Target, fibrinogen C domain-containing protein 1-like from Corticium candelabrum (possibly a single domain): MLIVKTTSTKQAFTRSKDELTRPTVMELYNPQKKVKVSADASSHGLDARCDQLSREEMKLVSAVAIVFIVSSSCNASQTNSSCCYADVIPLNCHHALILGHTVTGVYVIDPRDGLGSFPVWCDMKTNGGGWTVFQRRRDGSVNFNRGWADYREGFGTLNGEFWLGLDKIHRLATSQVLRFDLVDFDNEKRHAEYDSFTVGPLASTYLMYVGKYSGNAGDSFSRHSGYVFATKDKDSSPNCPAQYKGAWWYEVCHDSNLNGLYLKGPTDQWATGVVWKTWKGHGYSLKFTELKMRPQ

Starting design, a 78-residue minibinder: MTEEEVIEIMVELWKRGDREAAKEVYRAFVEEGLKDGMSPDEAEEFAMELAESAEMTKEEAWNIIKELMQIYFEVKKQ

Predicted complex (target, then binder):
């Protein structure tokens, strides 16, 4: 009875209370998941009570949080982080970070909108971490001059260059913080942030809005707020995708073209490259981009 | 000729519909500018000032800037 470690118990409940307002099934694609499921309340103490105490100690929070933790197959152990976190499917990369996953890499997430889980790249380091990455350019290995179907579904590989897919971006992008991380061929780094980012559904043609700019790359994205997504085969813009070999929320036509051709620095193919106008102009194609979002 | 005078001439030619003459004026301007190290960014800024002075629509402005930048790079290659 007095053997229970009250400190570990309180830490688990405090963290669980704030993090567990969402529906259940917090599972990682971790091969150790089965081991954690088989870890029952064989021994005592708070650590052995992780699988038991998550059920019992949830009584200190709302009924929803209590049911959520108790229904988890993980030992809600603060001392056995590898075991407890393998059974939780986070809502997004920020939620994965809150759950104690601090390693940048591939995670399975589920926004719990009834449309299923999917893998993403999580950046757990940049500016506090918790970023869900939806685009990367780095070496030109993937063709980004693609059509509507590919831009809806996504393409590339999460460990290399990729576009997550507009349907998945829409499922994540409601009033998120948006960040652009940019690198030129001199390895100089800049970033842009927007304090809100929303991408509408297919029915709106993925209408996009952003909020207030901050950063050191200059504002090359606010011009695109209020515009729909366009590809070479589905285009309501003045032929911008066909002319500039990309896919974007084109206006007439762009201050940014981060899905453009990978032209490796200065180029005579004006406005066709991986462009961030306010930093390097329309005649320069960047070395690296990452487009990422997280909750406010 | 000053940059402002070149713009005024090009605006007049543009409004008369004499687009090829306007482009030849620009080509001459770029030939002189490249002797002094005119950058692509400076050439683009000039084209934006031209579009603004001629009160072009957004689509007209984008198209003329594109065409003038093509001329800039053609001359630079010579």
């Amino acid at each position: 009875m007095l053997i229970v470690k009250t400190t570990s118990t309180k830490q688990a409940f405090t963290r669980s209370k704030d993090e567990l307002t969402r529906p259940t099934v917090m599972e990682l694609y971790n091969p150790q998941k089965k081991v954690k499921v088989s870890a029952d309340a064989s021994s005592h103490g708070l650590d052995a009570r992780c699988d038991q105490l998550s059920r019992e100690e949830m009584k200190l929070v709302s009924a929803v949080a209590i049911v959520f933790i108790v229904s988890s197959s993980c030992n809600a152990s603060q001392t056995n982080s590898s075991c407890c976190y393998a059974d939780v499917i986070p809502l997004n990369c920020h939620h994965a970070l809150i759950l104690g996953h601090t390693v940048t890499g591939v995670y399975v997430i589920d926004p719990r909108d009834g449309l299923g889980s999917f893998p993403v790249w999580c950046d757990m380091k940049t500016n506090g971490g918790g970023w869900t990455v939806f685009q990367r350019r780095r070496d030109g290995s993937v063709n980004f001059n693609r059509g509507w179907a590919d831009y809806r579904e996504g393409f590339g590989t999460l460990n290399g260059e990729f576009w997550l897919g507009l349907d998945k971006i829409h499922r994540l992008a409601t009033s998120q913080v948006l960040r652009f991380d940019l690198v030129d061929f001199d390895n100089e780094k800049r970033h842009a942030e927007y304090d809100s980012f929303t991408v509408g559904p297919l029915a709106s043609t993925y209408l996009m809005y952003v909020g207030k700019y901050s950063g050191n790359a200059g504002d090359s994205f606010s011009r695109h707020s209020g515009y729909v997504f366009a590809t070479k085969d589905k285009d309501s813009s003045p032929n911008c995708p066909a002319q500039y070999k990309g896919a974007w929320w084109y206006e007439v036509c762009h201050d940014s073209n981060l899905n453009g051709l990978y032209l490796k620095g200065p180029t005579d193919q004006w406005a066709t490259g991986v462009v961030w106008k306010t930093w390097k102009g329309h005649g320069y194609s960047l070395k690296f981009t990452e487009l990422k979002m997280r909750p406010q | 000729m000053t940059e402002e005078e070149v713009i005024e001439i090009m605006v007049e030619l543009w409004k008369r519909g004499d687009r090829e003459a306007a482009k030849e004026v620009y080509r001459a301007f770029v030939e002189e500018g490249l002797k002094d190290g005119m950058s692509p960014d400076e050439a683009e800024e000039f084209a934006m000032e031209l579009a603004e002075s001629a009160e072009m629509t957004k689509e007209e402005a984008w198209n003329i800037i594109k065409e003038l930048m093509q001329i800039y790079f053609e001359v630079k290659k010579q």

The target site is mostly loops, including E251 to D255, T267, D268, W270 and G281 to H282, with R223, Y244, K277 and K280 on helices. All structures and effects on binding are computed, with nothing tested at the bench. Each mutant is made from and compared with the working design, the best binder so far.

## Mutant 1

E to D at position 59 and K to R at position 77, both on helix 4, give a poorer predicted binder. Neither this mutant nor the starting design docks reliably, so contacts offer no explanation.

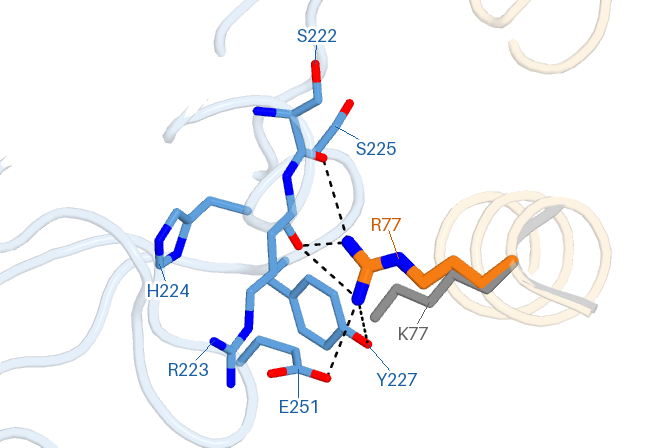
K to R at position 77 (old side chain gray, new orange), with the old binder overlaid on the new pose near target R223, Y227 and E251 (blue). In every panel, a dashed line is a polar contact in that particular model; only those that persist from model to model count as bonds in the text.

## Mutant 2

With E to D at position 44, on helix 3, and K to R at position 77, predicted affinity decreases. The binder's placement is again too uncertain to interpret.

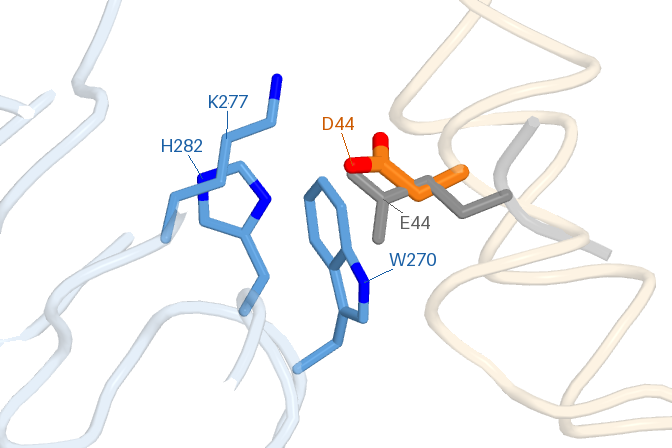
E to D at position 44, with target W270, K277 and H282.

## Mutant 3

F to Y at position 73, on helix 4, is predicted to improve binding. The binder gains a defined pose, with Y73 against target D268. The added hydroxyl may suit this polar neighbor. This becomes the working design.

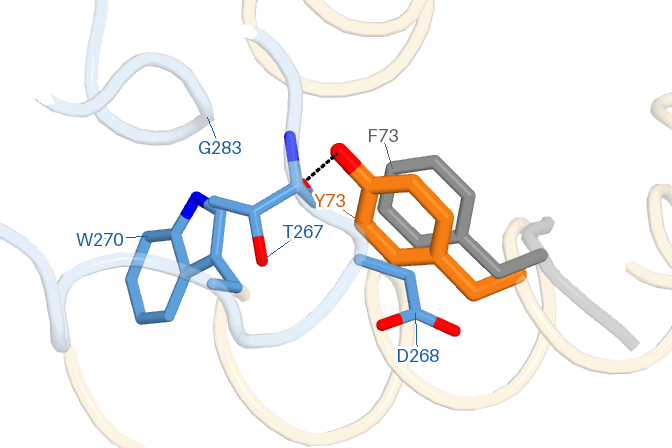
F to Y at position 73, near target T267, D268 and W270.

## Mutant 4

E to Y at position 44 and K to I at position 77 are predicted to destabilize the complex greatly. Beforehand, E44 hydrogen-bonds to target W270 and H282, and K77 forms a salt bridge with target D268. The mutant has no reliable pose, and either loss could be responsible.

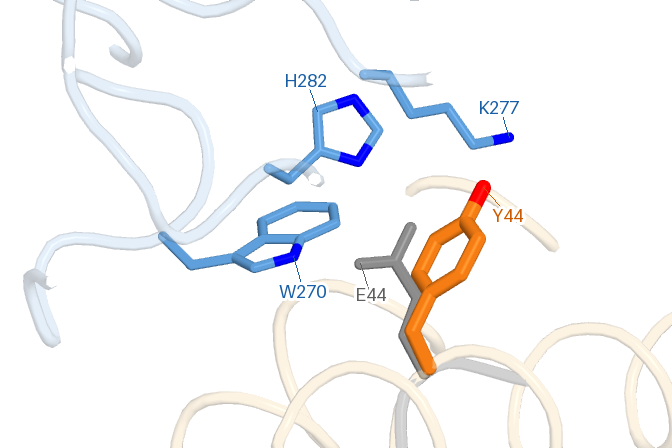
E to Y at position 44, overlaid on the earlier pose by target W270 and H282.

## Mutant 5

Predicted affinity decreases sharply with E to L at position 59 and W to F at position 62. In the working design, E59 rests against target P238 and V252. W62, also on helix 4, hydrogen-bonds to target Y244 and nestles among it and V252, C253, H254, W270, A271 and H282. Docking becomes uncertain, perhaps because phenylalanine is smaller and cannot donate that bond.

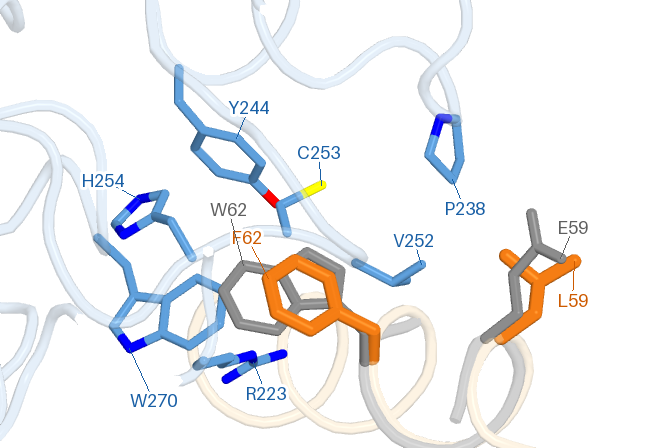
W to F at position 62 and E to L at position 59, on the earlier pose with target P238, Y244 and V252.

## Mutant 6

Alone, W to Y at position 62 makes a much poorer predicted binder, with no dependable pose. An aromatic ring is apparently insufficient: the pocket around target Y244 and W270 seems to need tryptophan's breadth and the position of its NH.

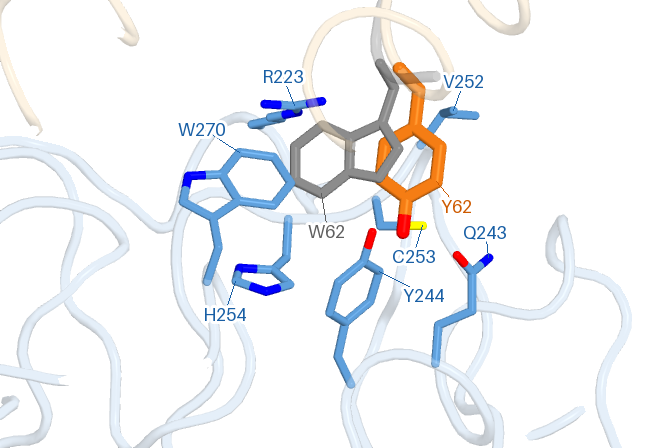
W to Y at position 62, on the earlier pose with target Y244, H254 and W270.

## Mutant 7

The mutant with E to K at position 59 and Y to F at position 73 is predicted to bind more weakly. K59 loses target P238 and only grazes V252, while F73 lies against target D268 and now W270 too. Given mutant 3, the missing hydroxyl probably contributes, despite the extra contact.

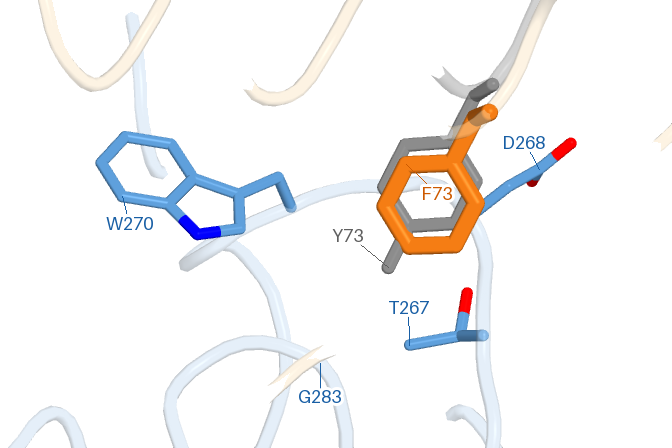
Y to F at position 73, near target D268 and W270.

## Mutant 8

E to L at position 44 and K to L at position 77 are predicted to impair binding severely. The pose becomes uncertain. Leucine can reproduce neither the hydrogen bonds to target W270 and H282 nor the salt bridge to target D268, a likely cause.

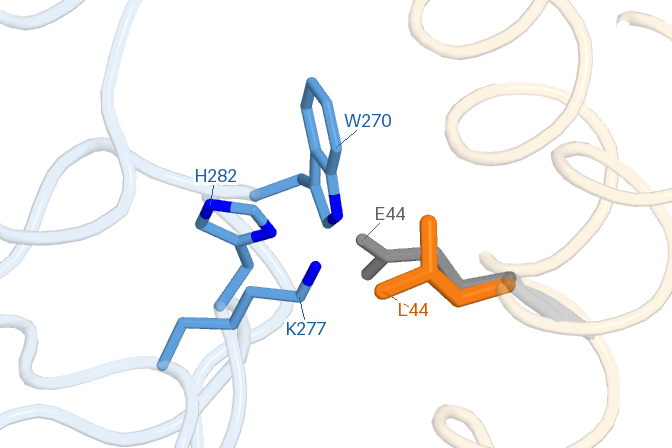
E to L at position 44, on the earlier pose with target W270 and H282.

## Mutant 9

With E to N at position 44 and K to F at position 66, predicted affinity decreases steeply. The original K66, on helix 4, hydrogen-bonds to target Q243 and leans on target W270. Phenylalanine cannot make that bond, and asparagine may be too short for E44's partners. No trustworthy pose remains.

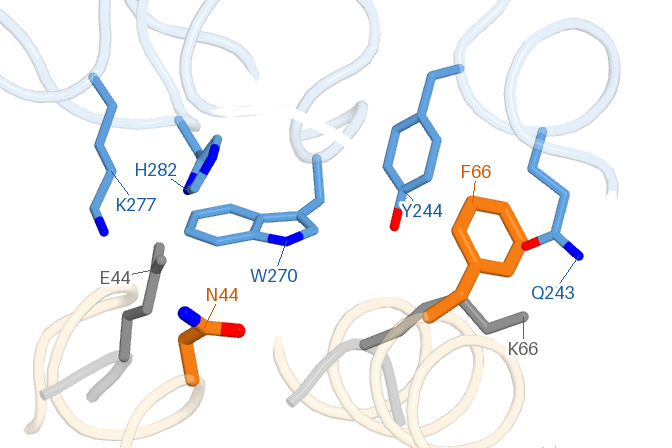
K to F at position 66 and E to N at position 44, with target Q243, W270 and H282.

## Mutant 10

M to E at position 48 and K to R at position 58 are predicted to stabilize the complex. On helix 3, M48 only brushes target K277, whereas E48 forms a salt bridge with it. On helix 4, R58 keeps lysine's bridge to target E251, adds one to D255, and both contacts target V252 and hydrogen-bonds to its backbone. Arginine's branched tip can serve several partners, which may offset lying against the like-charged target R223. Either replacement could account for the gain, and both are kept.

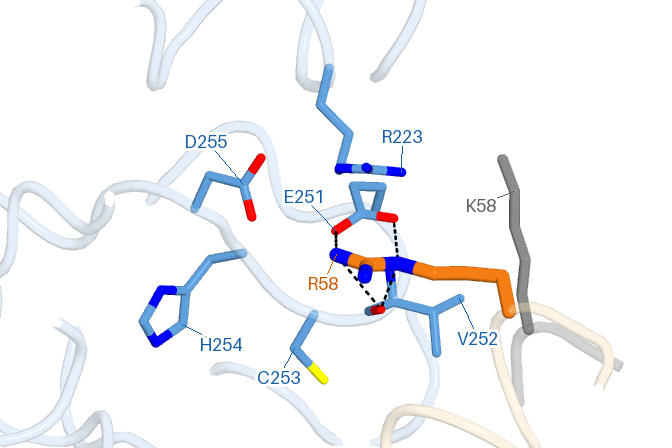
K to R at position 58, among target R223, E251, V252 and D255.

## Mutant 11

F to Y at position 29 leaves predicted affinity essentially unchanged. Neither ring, on helix 2, makes lasting contact with the target. The working design keeps F29.

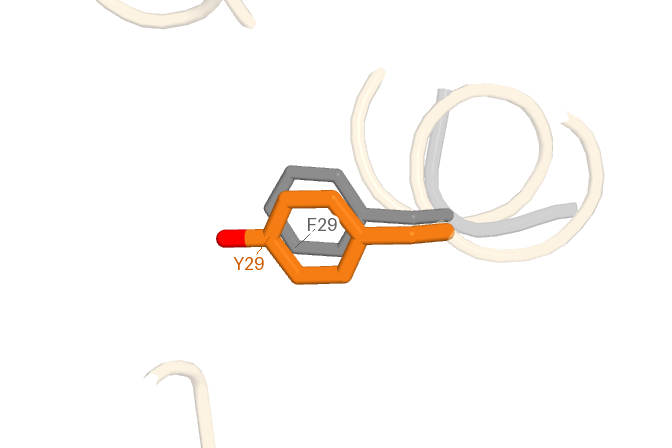
F to Y at position 29, with no target residue near enough to draw.

## Mutant 12

D to Y at position 41 and E to K at position 48 yield a far poorer predicted binder. Beforehand, D41 on helix 3 skims target K280 and G281, and E48 pairs with target K277. Docking is now unreliable. K48 may repel its former partner, though the bulky Y41 could also interfere.

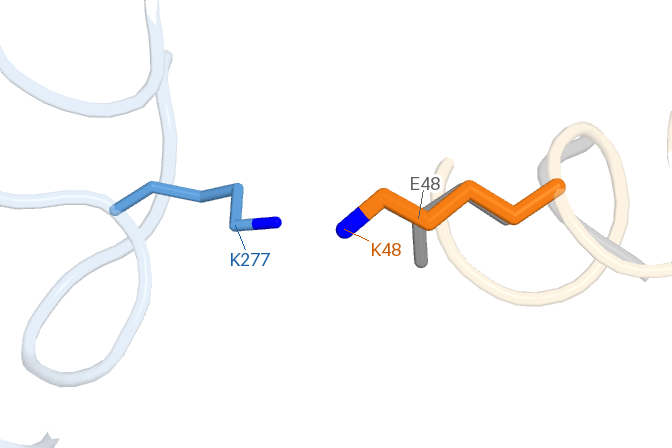
E to K at position 48, with target K277.

## Mutant 13

Predicted affinity increases with F to Y at position 29 and D to N at position 41. Y29 still has no lasting target contact, while N41 adds a light touch on target H282 to those on K280 and G281. Since Y29 alone is neutral, N41 probably supplies the gain, though such faint contacts hardly explain it. Both enter the working design.

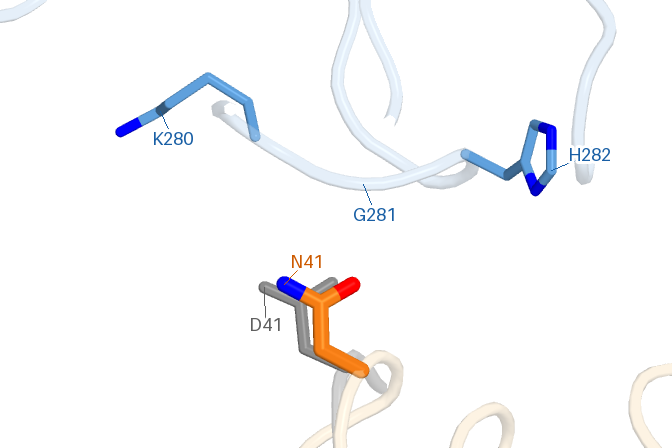
D to N at position 41, beside target K280, G281 and H282.

## Mutant 14

E to Q at position 44 and R to D at position 58 are predicted to destabilize the complex strongly. The binder loses its defined placement. D58 would face the acidic target E251 and D255, plausibly turning attraction into repulsion, and neutral Q44 may hold target W270 and H282 less well.

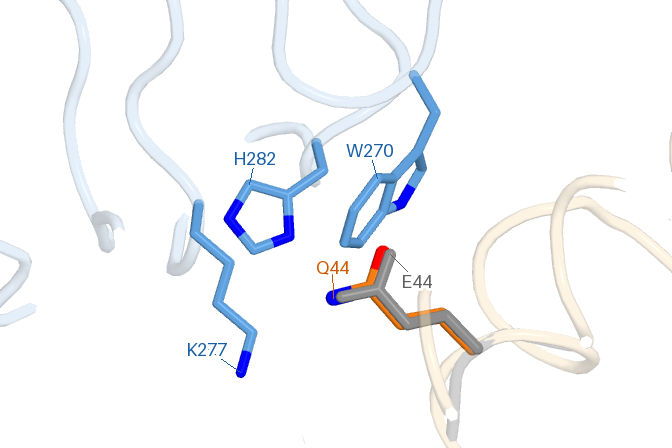
E to Q at position 44, on the earlier pose with target W270 and H282.

## Mutant 15

N to S at position 41 and E to I at position 59 are predicted to impair binding. S41 loses the light contacts with target G281 and H282, keeping only K280. I59 meets target V252 as glutamate does. These small differences leave the cause unclear.

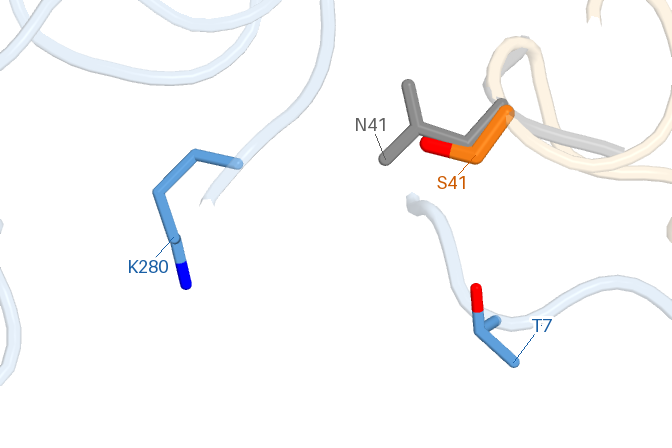
N to S at position 41, with the old binder overlaid on the new pose near target T7 and K280.

## Mutant 16

With M to L at position 38 and K to H at position 66, the design is predicted to bind more tightly. Position 66 trades its hydrogen bond to target Q243 for one to Y244, and now sits against both target Y244 and W270. Histidine's ring may suit these aromatic neighbors. Position 38, in a loop, has no persistent target contact either way, but an indirect effect is possible. Both replacements are carried forward.

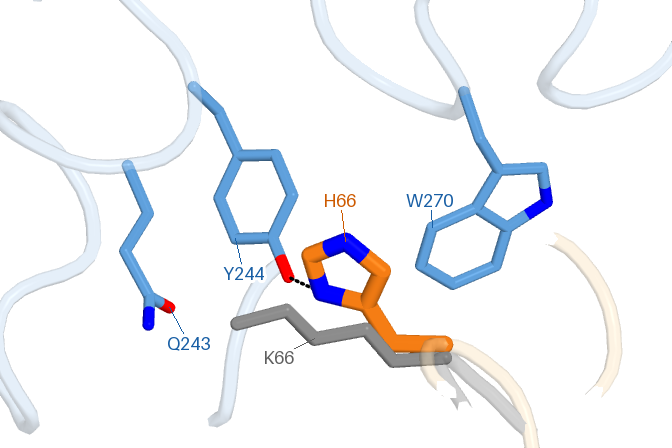
K to H at position 66, with target Q243, Y244 and W270.

## Mutant 17

E to L at position 44 and R to N at position 58 produce a much poorer predicted binder. No reliable pose emerges, probably because leucine cannot hydrogen-bond to target W270 and H282, and asparagine cannot form salt bridges with target E251 and D255.

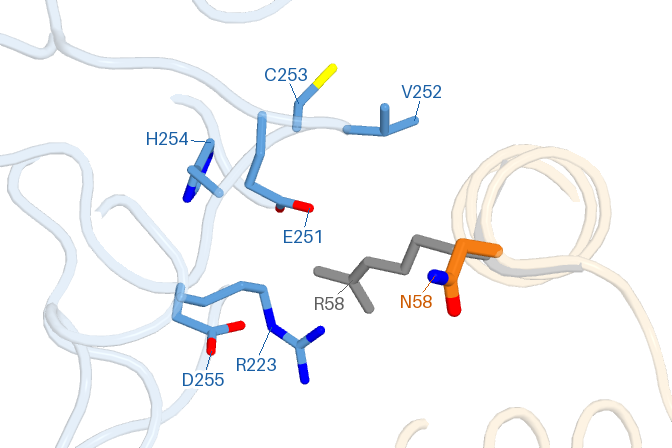
R to N at position 58, on the earlier pose with target E251, V252 and D255.

## What the target wants

The best design is mutant 16, a far better predicted binder than the start: MTEEEVIEIMVELWKRGDREAAKEVYRAYVEEGLKDGLSPNEAEEFAEELAESAEMTREEAWNIIHELMQIYYEVKKQ

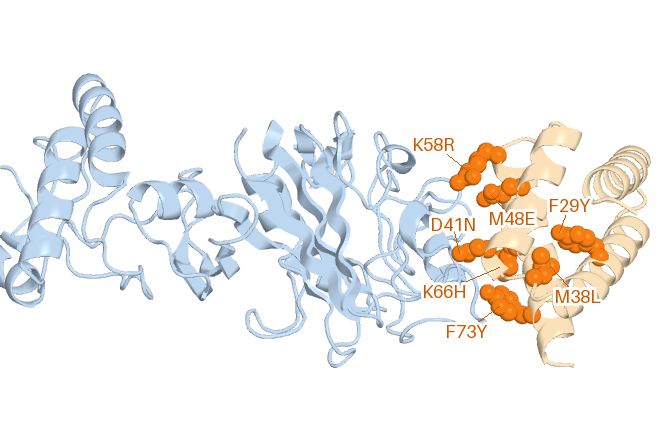
The final complex, with the target pale blue, the binder pale orange and side chains that differ from the start as orange spheres.

The predictions favor an interface carried by binder helices 3 and 4. At its center, tryptophan at position 62 and histidine at 66 both hydrogen-bond to target Y244, while the hydrophobic I65 and M69 cover target W270. Tyrosine is preferred at 73, where it lies against target D268 and, in the final design, hydrogen-bonds to the backbone of target T267.

Around this core, the predictions favor matched polar groups: glutamate at 44 for target W270 and H282, glutamate at 48 for target K277, arginine at 58 for target E251 and D255, and lysine at 77 for target D268. Binder N41 and E59 are worth keeping, on weaker evidence.

They disfavor smaller rings at 62, charge reversal at 48 or 58, hydrophobic residues at 77, and every replacement tried at 44. Apart from position 62, these warnings rest on paired replacements, so each position's share is inferred.